The target is a T9SS type A sorting domain-containing protein from Kaistella.

Target sequence, possibly a single domain of the protein: MALDNIKVYENVLATQNATKSTLKFYPNPVKDILTISDVKEISSYTIFDISGKKVLSNSAKTSKLELNVSQLKPGMYVVKANSDGVLKTFKFIKK

Starting nanobody (VHH) binder, numbered sequentially along the chain: EVQLVESGGGLVQAGGSLRLSCVASGIDIANNLLAWYRQPPGNERDWVATILGSFTKYADSVKGRFTVSRDNAKNTLYLQMNSLEPEDTATYYCWDLIYEIWGQGTLVTVSS

Predicted complex (target, then binder):
Amino acid sequence: MALDNIKVYENVLATQNATKSTLKFYPNPVKDILTISDVKEISSYTIFDISGKKVLSNSAKTSKLELNVSQLKPGMYVVKANSDGVLKTFKFIKK
Amino acid sequence: EVQLVESGGGLVQAGGSLRLSCVASGIDIANNLLAWYRQPPGNERDWVATILGSFTKYADSVKGRFTVSRDNAKNTLYLQMNSLEPEDTATYYCWDLIYEIWGQGTLVTVSS
Repeated sequence: MALDNIKVYENVLATQNATKSTLKFYPNPVKDILTISDVKEISSYTIFDISGKKVLSNSAKTSKLELNVSQLKPGMYVVKANSDGVLKTFKFIKK
Repeated sequence: EVQLVESGGGLVQAGGSLRLSCVASGIDIANNLLAWYRQPPGNERDWVATILGSFTKYADSVKGRFTVSRDNAKNTLYLQMNSLEPEDTATYYCWDLIYEIWGQGTLVTVSS
């Protein structure tokens, strides 16, 4: 198996995952304001640190959130967002 | 129903090794944050290790000694514990972010 075959397999998996998610988040890494947007309304979100501790949580009623994360310590975090009844998760780096 | 079931705990001498398992049902572990915690006797639950996709992170007290991994085909999370110390004595729990559920725990006792 050539390296190109490995690349094609990984690209197919990445493309498949990308087409299933409409949720976007930026910037990553983030210093102060994390933007989260989706084509559907986001009704709630929770931010967890890597140990699973909730560090920020709230309800929402918007397709575009701007979250102030300036008080979080640098590190990796996971967001669990409810968008149109579907739970979506992603990770971001706080710098 | 979503469940996490830990196993593999027991009595081991200092310097020894154990591998813990956490079998998940009703949930796909492949794209989920899963974590190991431990609760030493008479103490609060402490974070041990996290796995999310290919990302892993460890508490400083276990770095280099413990390894978290998963087998997606078996929907099972593992914690390989090497060079065990008496301070590692605790009930070990797995935890799932999506449903925020815990397993029942498995007791590890490390004797000196």

All structures and binding outcomes here are computed predictions, not laboratory measurements.

## Alanine at 95

The first variant puts alanine in place of Trp95, a residue in the binder's CDR3 loop that rests against the target's Phe48 and Gly52. The swap is predicted to weaken binding, so the starting design remains the incumbent, the best design so far. No reliable bound arrangement emerges. Alanine's methyl group probably leaves bare the surface that the large indole ring covers.

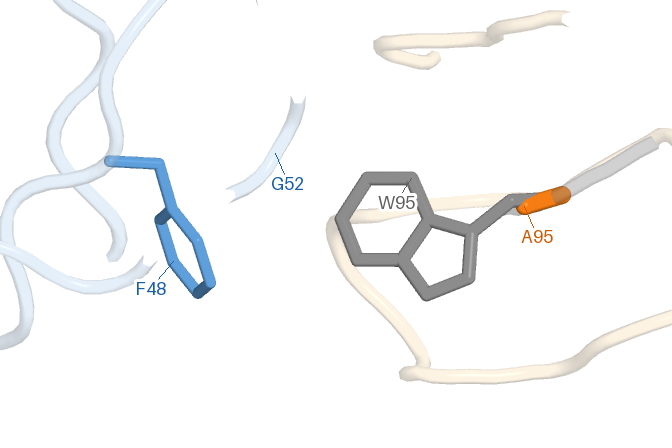
Alanine (orange) in place of Trp95 (gray), overlaid on the starting pose, with target Phe48 and Gly52 in blue. Here and below, any dashes link polar atoms that lie close in one sampled model; some don't hold up in repeat predictions, and the text doesn't count them.

## Threonine at 57, arginine at 100

This variant has threonine in place of Lys57 in CDR2 and arginine in place of Glu100 in CDR3. Lys57 touches target Ile50, while Glu100 lies against target Phe48 and forms salt bridges with target Lys54 and Lys80. Predicted affinity is far lower, and the binder cannot be placed with confidence. Putting a positive charge beside the lysines is a likely cause, though the swaps are not tested separately.

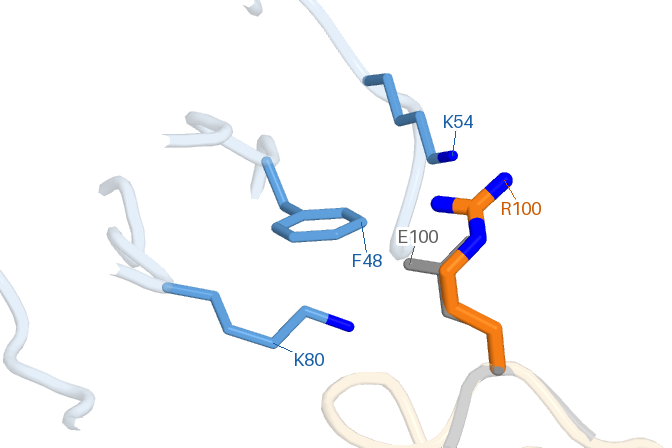
Arginine in place of Glu100, overlaid on the incumbent's pose, with target Phe48, Lys54 and Lys80.

## Methionine at 55, phenylalanine at 97

Methionine goes in place of Phe55 in CDR2, and phenylalanine in place of Leu97 in CDR3. Phe55 contacts target Ile50 and Met76. Leu97 sits against target Phe48 and Val78, and its backbone hydrogen-bonds to target Lys80. The variant is predicted to bind worse, and its contacts are uncertain. Both swaps stay hydrophobic, which suggests a problem of shape at one or both sites.

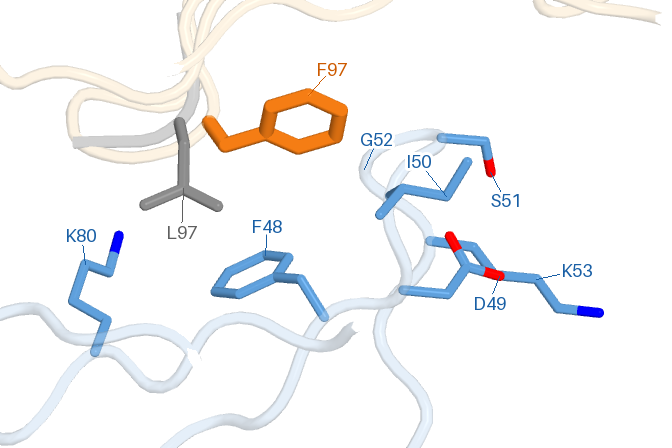
Phenylalanine in place of Leu97, overlaid on the incumbent's pose, with target Phe48 through Lys53 and Lys80.

## Aspartate at 32, tyrosine at 55

Here aspartate in place of Asn32, a CDR1 residue with no consistent target contact, accompanies tyrosine in place of Phe55, which touches target Ile50 and Met76. The pair is predicted to weaken binding. No dependable pose shows why. A hydroxyl beside nonpolar side chains could be costly, as could the new charge in CDR1.

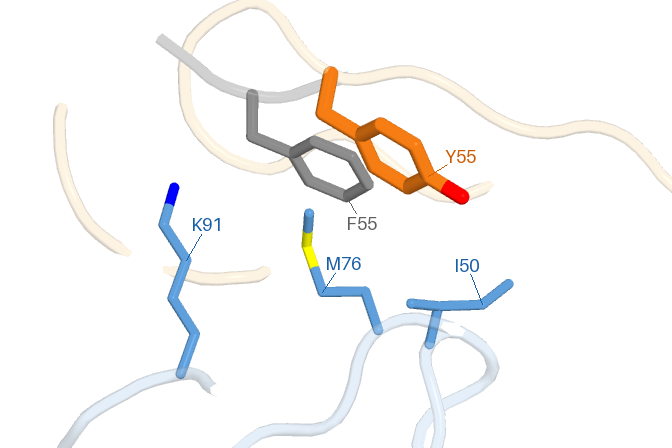
Tyrosine in place of Phe55, with target Ile50, Met76 and Lys91.

## Isoleucine at 33, arginine at 100

Isoleucine in place of Leu33, a CDR1 residue touching target Val78, comes with arginine in place of Glu100, the partner of target Phe48, Lys54 and Lys80. This variant is predicted to bind much more weakly, with no clear placement on the target. Both variants with Arg100 fare very poorly, consistent with charge repulsion, but each includes another swap that may contribute.

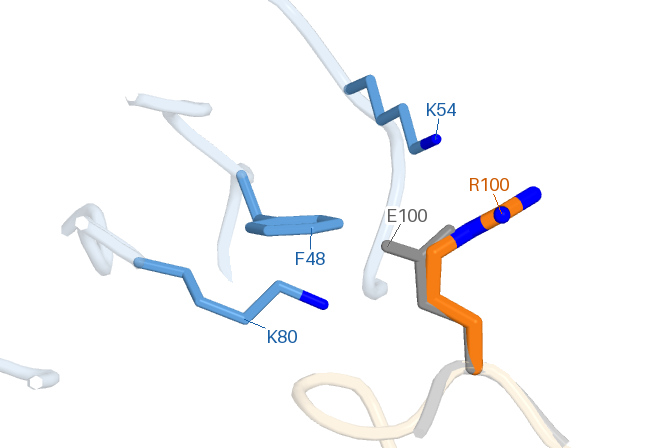
Arginine in place of Glu100 near target Phe48, Lys54 and Lys80, superimposed on the incumbent's pose.

## Serine at 33

Serine in place of Leu33 is the only swap, at the CDR1 position that meets target Val78. Predicted affinity is much lower. The modelled complex is too uncertain to give new contacts, but a short, polar serine is probably a poor substitute for leucine against a nonpolar patch.

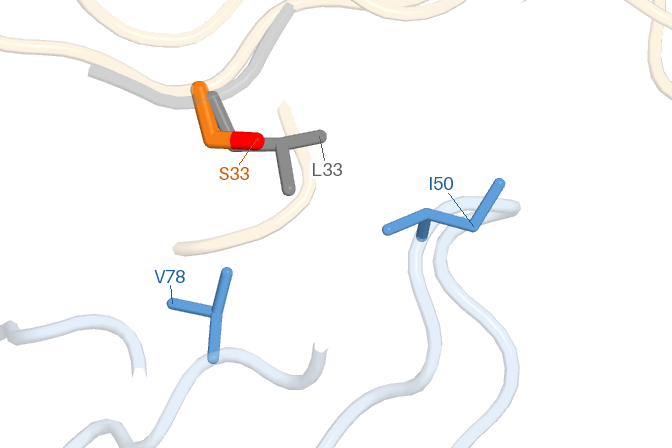
Serine in place of Leu33, overlaid on the incumbent's pose, with target Ile50 and Val78.

## Tyrosine at 97

This variant puts tyrosine in place of Leu97, whose side chain lies on the target's strand residues Phe48 and Val78. It is predicted to bind worse than the incumbent, and its pose is unresolved. A long, flat ring with a polar tip may not fit the space that leucine occupies.

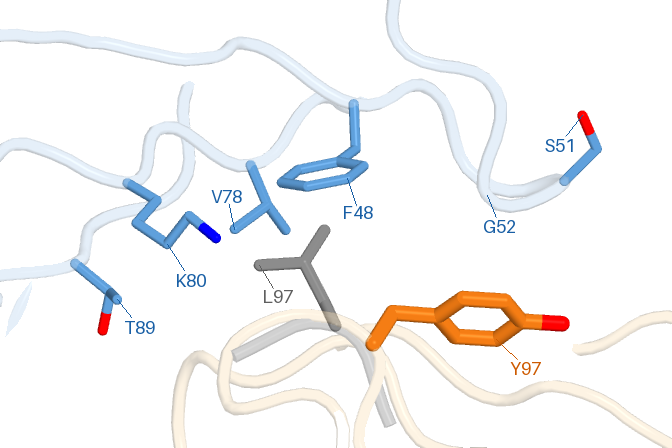
Tyrosine in place of Leu97, with target residues including Phe48, Val78 and Lys80.

## Isoleucine at 97

Isoleucine in place of Leu97 rearranges the side chain touching target Phe48 and Val78. The swap is predicted to weaken binding, and no trustworthy contacts can be assigned. Isoleucine matches leucine in size and is similarly hydrophobic, but it branches closer to the backbone, so this site appears sensitive to shape.

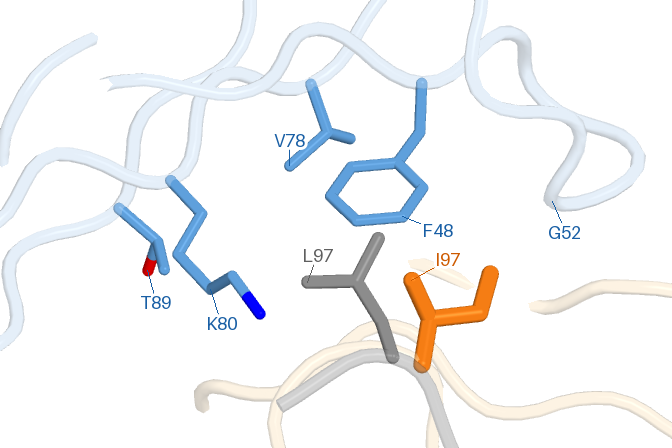
Isoleucine in place of Leu97, with target Phe48, Gly52, Val78, Lys80 and Thr89.

## Tryptophan at 97

Tryptophan goes in place of Leu97, which meets target Phe48 and Val78 with its side chain and target Lys80 with its backbone. Predicted affinity is lower, and the binder's position is in doubt. Taken with the tyrosine and isoleucine variants, this suggests that leucine's particular fit matters more than added surface.

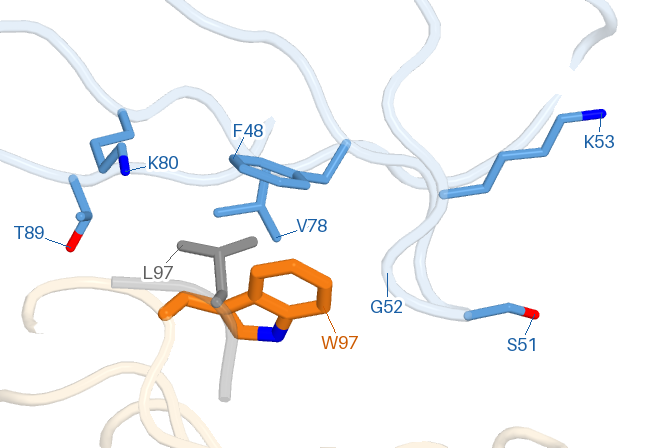
Tryptophan in place of Leu97, with target residues including Phe48, Gly52, Val78 and Lys80.

## Isoleucine at 50

In CDR2, isoleucine goes in place of the binder's Thr50, which touches the target's Ile50 and hydrogen-bonds to its backbone. The variant is predicted to bind far worse and has no well-defined pose. Isoleucine keeps threonine's branching but is larger and lacks the hydroxyl, so it may crowd the site and leave a target backbone group without a partner.

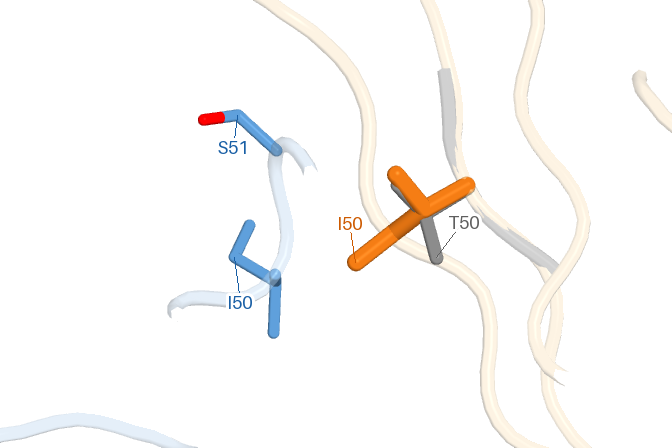
Isoleucine in place of binder Thr50, overlaid on the incumbent's pose, with target Ile50 and Ser51.

## Aspartate at 98

The swap is aspartate in place of Ile98, a CDR3 residue that engages target Lys80 through a backbone hydrogen bond. It is predicted to weaken binding, and the new contacts cannot be read reliably. A nearby lysine does not guarantee a useful salt bridge, and the short, charged side chain may lose contact with water while gaining little in return.

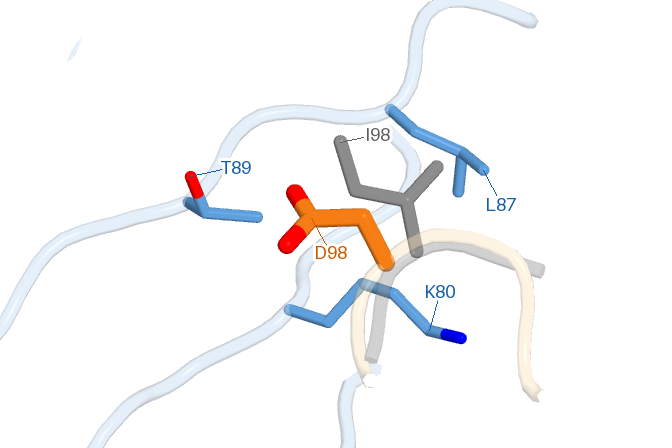
Aspartate in place of Ile98, overlaid on the incumbent's pose, with target Lys80, Leu87 and Thr89.

## Tyrosine at 98

The swap is tyrosine in place of Ile98, whose backbone bonds to target Lys80. This variant is predicted to bind more tightly and becomes the incumbent. Tyr98 keeps the backbone hydrogen bond and adds packing against target Leu87 and Thr89. Its ring probably helps by reaching strand surface that isoleucine leaves uncovered.

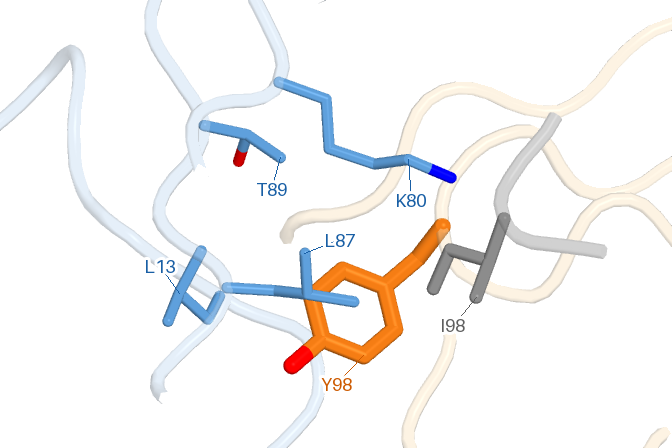
Tyrosine in place of Ile98, with target Leu13, Lys80, Leu87 and Thr89.

## Isoleucine at 50, histidine at 98

This variant combines isoleucine in place of Thr50 with histidine in place of Tyr98. Binder Thr50 touches target Ile50 and bonds to its backbone, while Tyr98 contacts target Lys80, Leu87 and Thr89. Predicted affinity is far lower than the new incumbent's, and no convincing complex is modelled. The swap at 50 is very damaging alone in the starting design and could explain this result, leaving histidine's effect unknown.

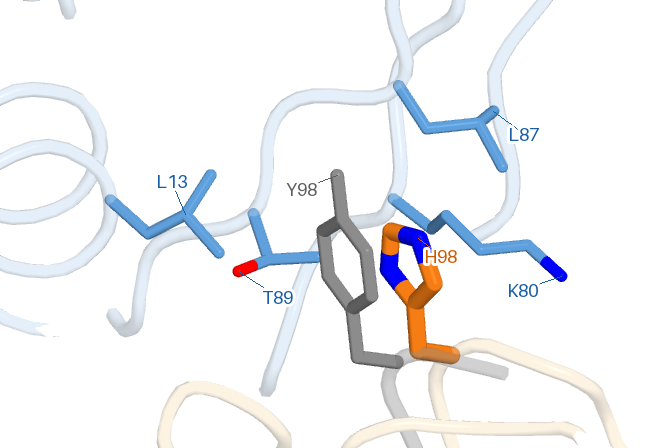
Histidine in place of Tyr98, with target Leu13, Lys80, Leu87 and Thr89.

## Valine at 52, methionine at 100

Valine goes in place of Leu52, a CDR2 residue lying against target Lys91, and methionine in place of Glu100, which touches target Phe48 and pairs with target Lys54 and Lys80. Together they are predicted to weaken binding greatly, and the pose is uncertain. Methionine cannot form salt bridges, and valine may be too short to reach Lys91. Either loss could be responsible.

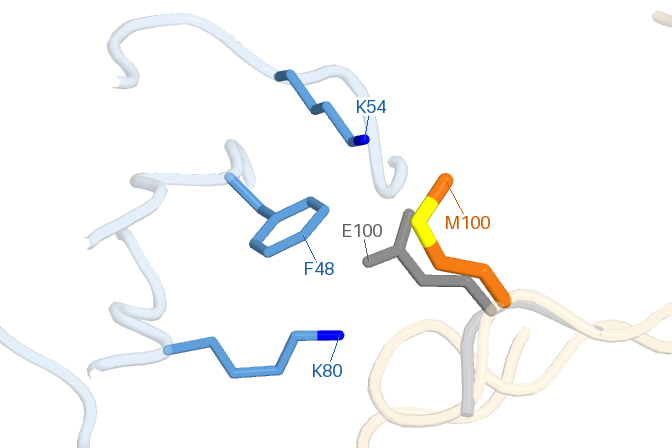
Methionine in place of Glu100, overlaid on the incumbent's pose, with target Phe48, Lys54 and Lys80.

## Isoleucine at 28

Isoleucine in place of Asp28 changes a CDR1 residue that only grazes Gln16 in a target helix. The variant is predicted to bind more weakly. Ile28 finds no lasting contact, and the binder shifts on the target. Binder Leu97 gains packing against target Lys80, but binder Leu52 loses target Lys91 and binder Trp95 loses target Phe48. These indirect losses may explain the outcome, though the contacts do not reveal why the binder moves.

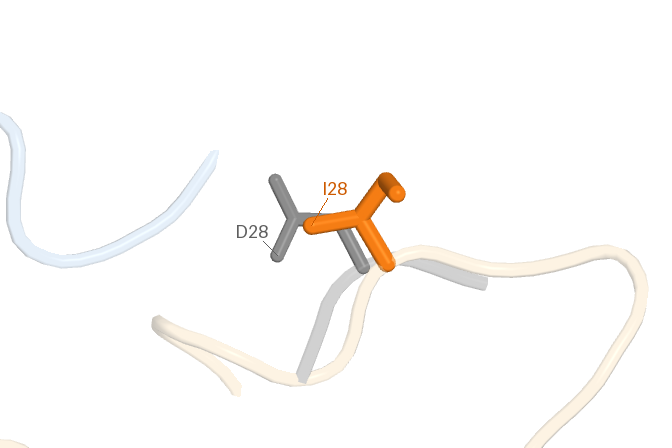
Isoleucine in place of Asp28, with the incumbent overlaid on the new pose and no target residue near enough to draw.

## Histidine at 31, tyrosine at 57

Histidine in place of Asn31 in CDR1 is paired with tyrosine in place of Lys57 in CDR2. Asn31 touches target Val12, and Lys57 touches target Ile50. Predicted affinity is higher, so both swaps join Tyr98 in the incumbent.

His31 now meets target Leu13, while Tyr57 keeps the contact with Ile50. Elsewhere, binder Leu33 gains target Ile50, binder Leu52 gains target Val78, and binder Phe55 loses target Ile50. An aromatic ring may suit that nonpolar isoleucine better than a lysine does, but neither swap can be credited alone.

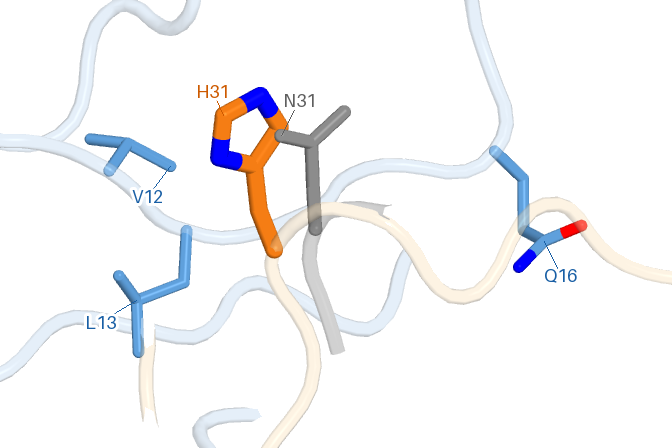
Histidine in place of Asn31, with target Val12, Leu13 and Gln16.

## Glycine at 99

This variant has glycine in place of Tyr99, a CDR3 residue in marginal contact with target Gln16. It is predicted to bind much worse and cannot be positioned reliably. So faint a contact does not explain so large a change. Glycine may loosen the loop, or remove internal support for the neighbouring Leu97, Tyr98 and Glu100.

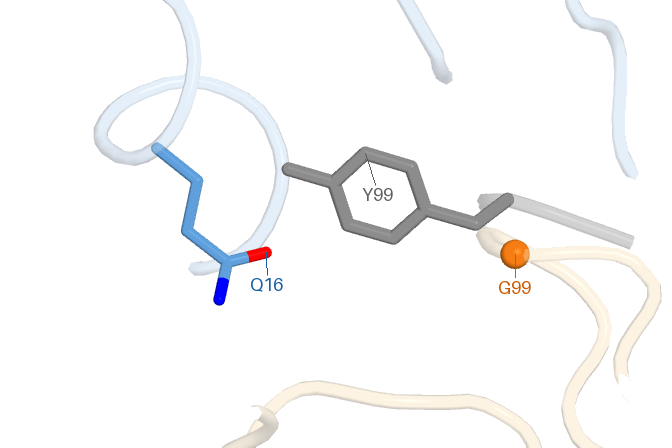
Glycine in place of Tyr99, with target Gln16.

## Arginine at 97, phenylalanine at 99

Arginine goes in place of Leu97, and phenylalanine in place of Tyr99. Leu97 contacts target Phe48, Val78 and Lys80, whereas Tyr99 just brushes target Gln16. Predicted affinity is much lower, and the bound geometry is unclear. A positive charge on a hydrophobic patch beside Lys80 seems the likelier cause, although the loss of Tyr99's hydroxyl may also count.

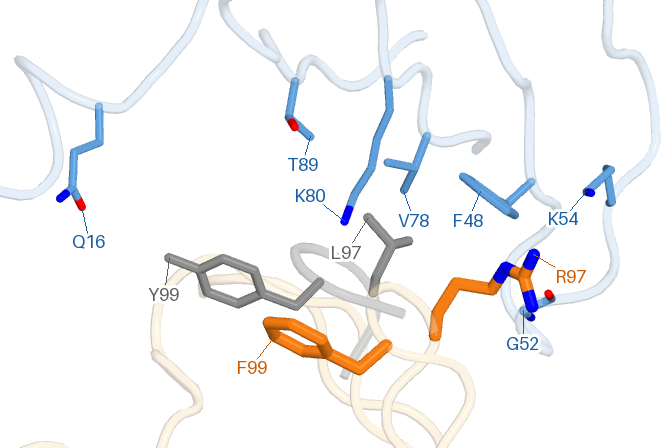
Arginine in place of Leu97 and phenylalanine in place of Tyr99, with target residues including Gln16, Phe48, Val78 and Lys80.

## Phenylalanine at 33

Phenylalanine goes in place of Leu33 in CDR1, which in the incumbent rests against target Ile50. The swap is predicted to strengthen binding and is kept. Phe33 spans target Ile50, Gly52 and Val78. Binder Leu97 also gains packing against target Lys80, while binder Thr50 stops packing against target Ile50 but retains its hydrogen bond. The larger ring probably fills the space between the target's loop and strand more completely, which fits the poor result with serine.

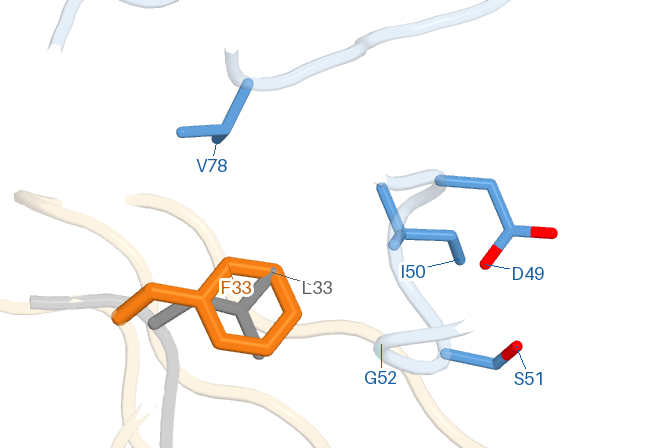
Phenylalanine in place of Leu33, with target Asp49 through Gly52 and Val78.

## The resulting design

The best design overall carries histidine in place of Asn31, phenylalanine in place of Leu33, tyrosine in place of Lys57 and tyrosine in place of Ile98. It is predicted to bind far more tightly than the starting nanobody, and its interface is modelled with confidence.

Final sequence: EVQLVESGGGLVQAGGSLRLSCVASGIDIAHNFLAWYRQPPGNERDWVATILGSFTYYADSVKGRFTVSRDNAKNTLYLQMNSLEPEDTATYYCWDLYYEIWGQGTLVTVSS

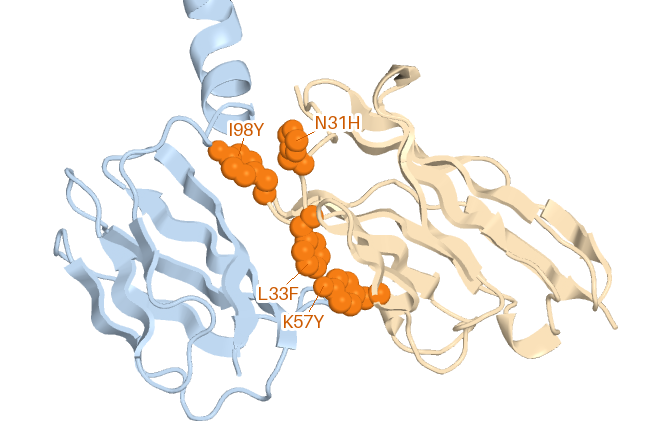
The whole final complex, with the target in pale blue, the binder in pale orange and the side chains that differ from the start as orange spheres.

## What this target wants from a binder

The predictions favor well-fitted hydrophobic cover over the target's Phe48, Val78 and the loop from Ile50 to Gly52. The binder's aromatic Phe33, Trp47 and Tyr57 gather around target Ile50, and its Trp95 and Leu97 cover target Phe48. Binder Leu52 reaches target Val78 and Lys91, and binder Tyr98 extends the interface to target Thr15, Leu87 and Thr89. Single swaps support large rings at binder positions 33, 95 and 98, whereas leucine is preferred at 97 over everything tried.

The favored design also pairs the polar groups around this patch. Binder Thr50 and the framework residue Tyr37 hydrogen-bond to the backbone of target Ile50 and Ser51, respectively. The backbones of binder Leu97 and Tyr98 bond to target Lys80, and Tyr98 also bonds to the backbone of target Leu87. An acidic residue at binder position 100 appears to suit target Lys54 and Lys80, although Glu100 is only ever changed alongside another residue.

The predictions disfavor small side chains at binder positions 33 and 95, isoleucine at 50, rings or altered branching at 97, and aspartate at 98. Positive charge at 97 or 100 is probably best avoided too. Residues with little target contact also call for care, since isoleucine at 28 and glycine at 99 each lower predicted affinity.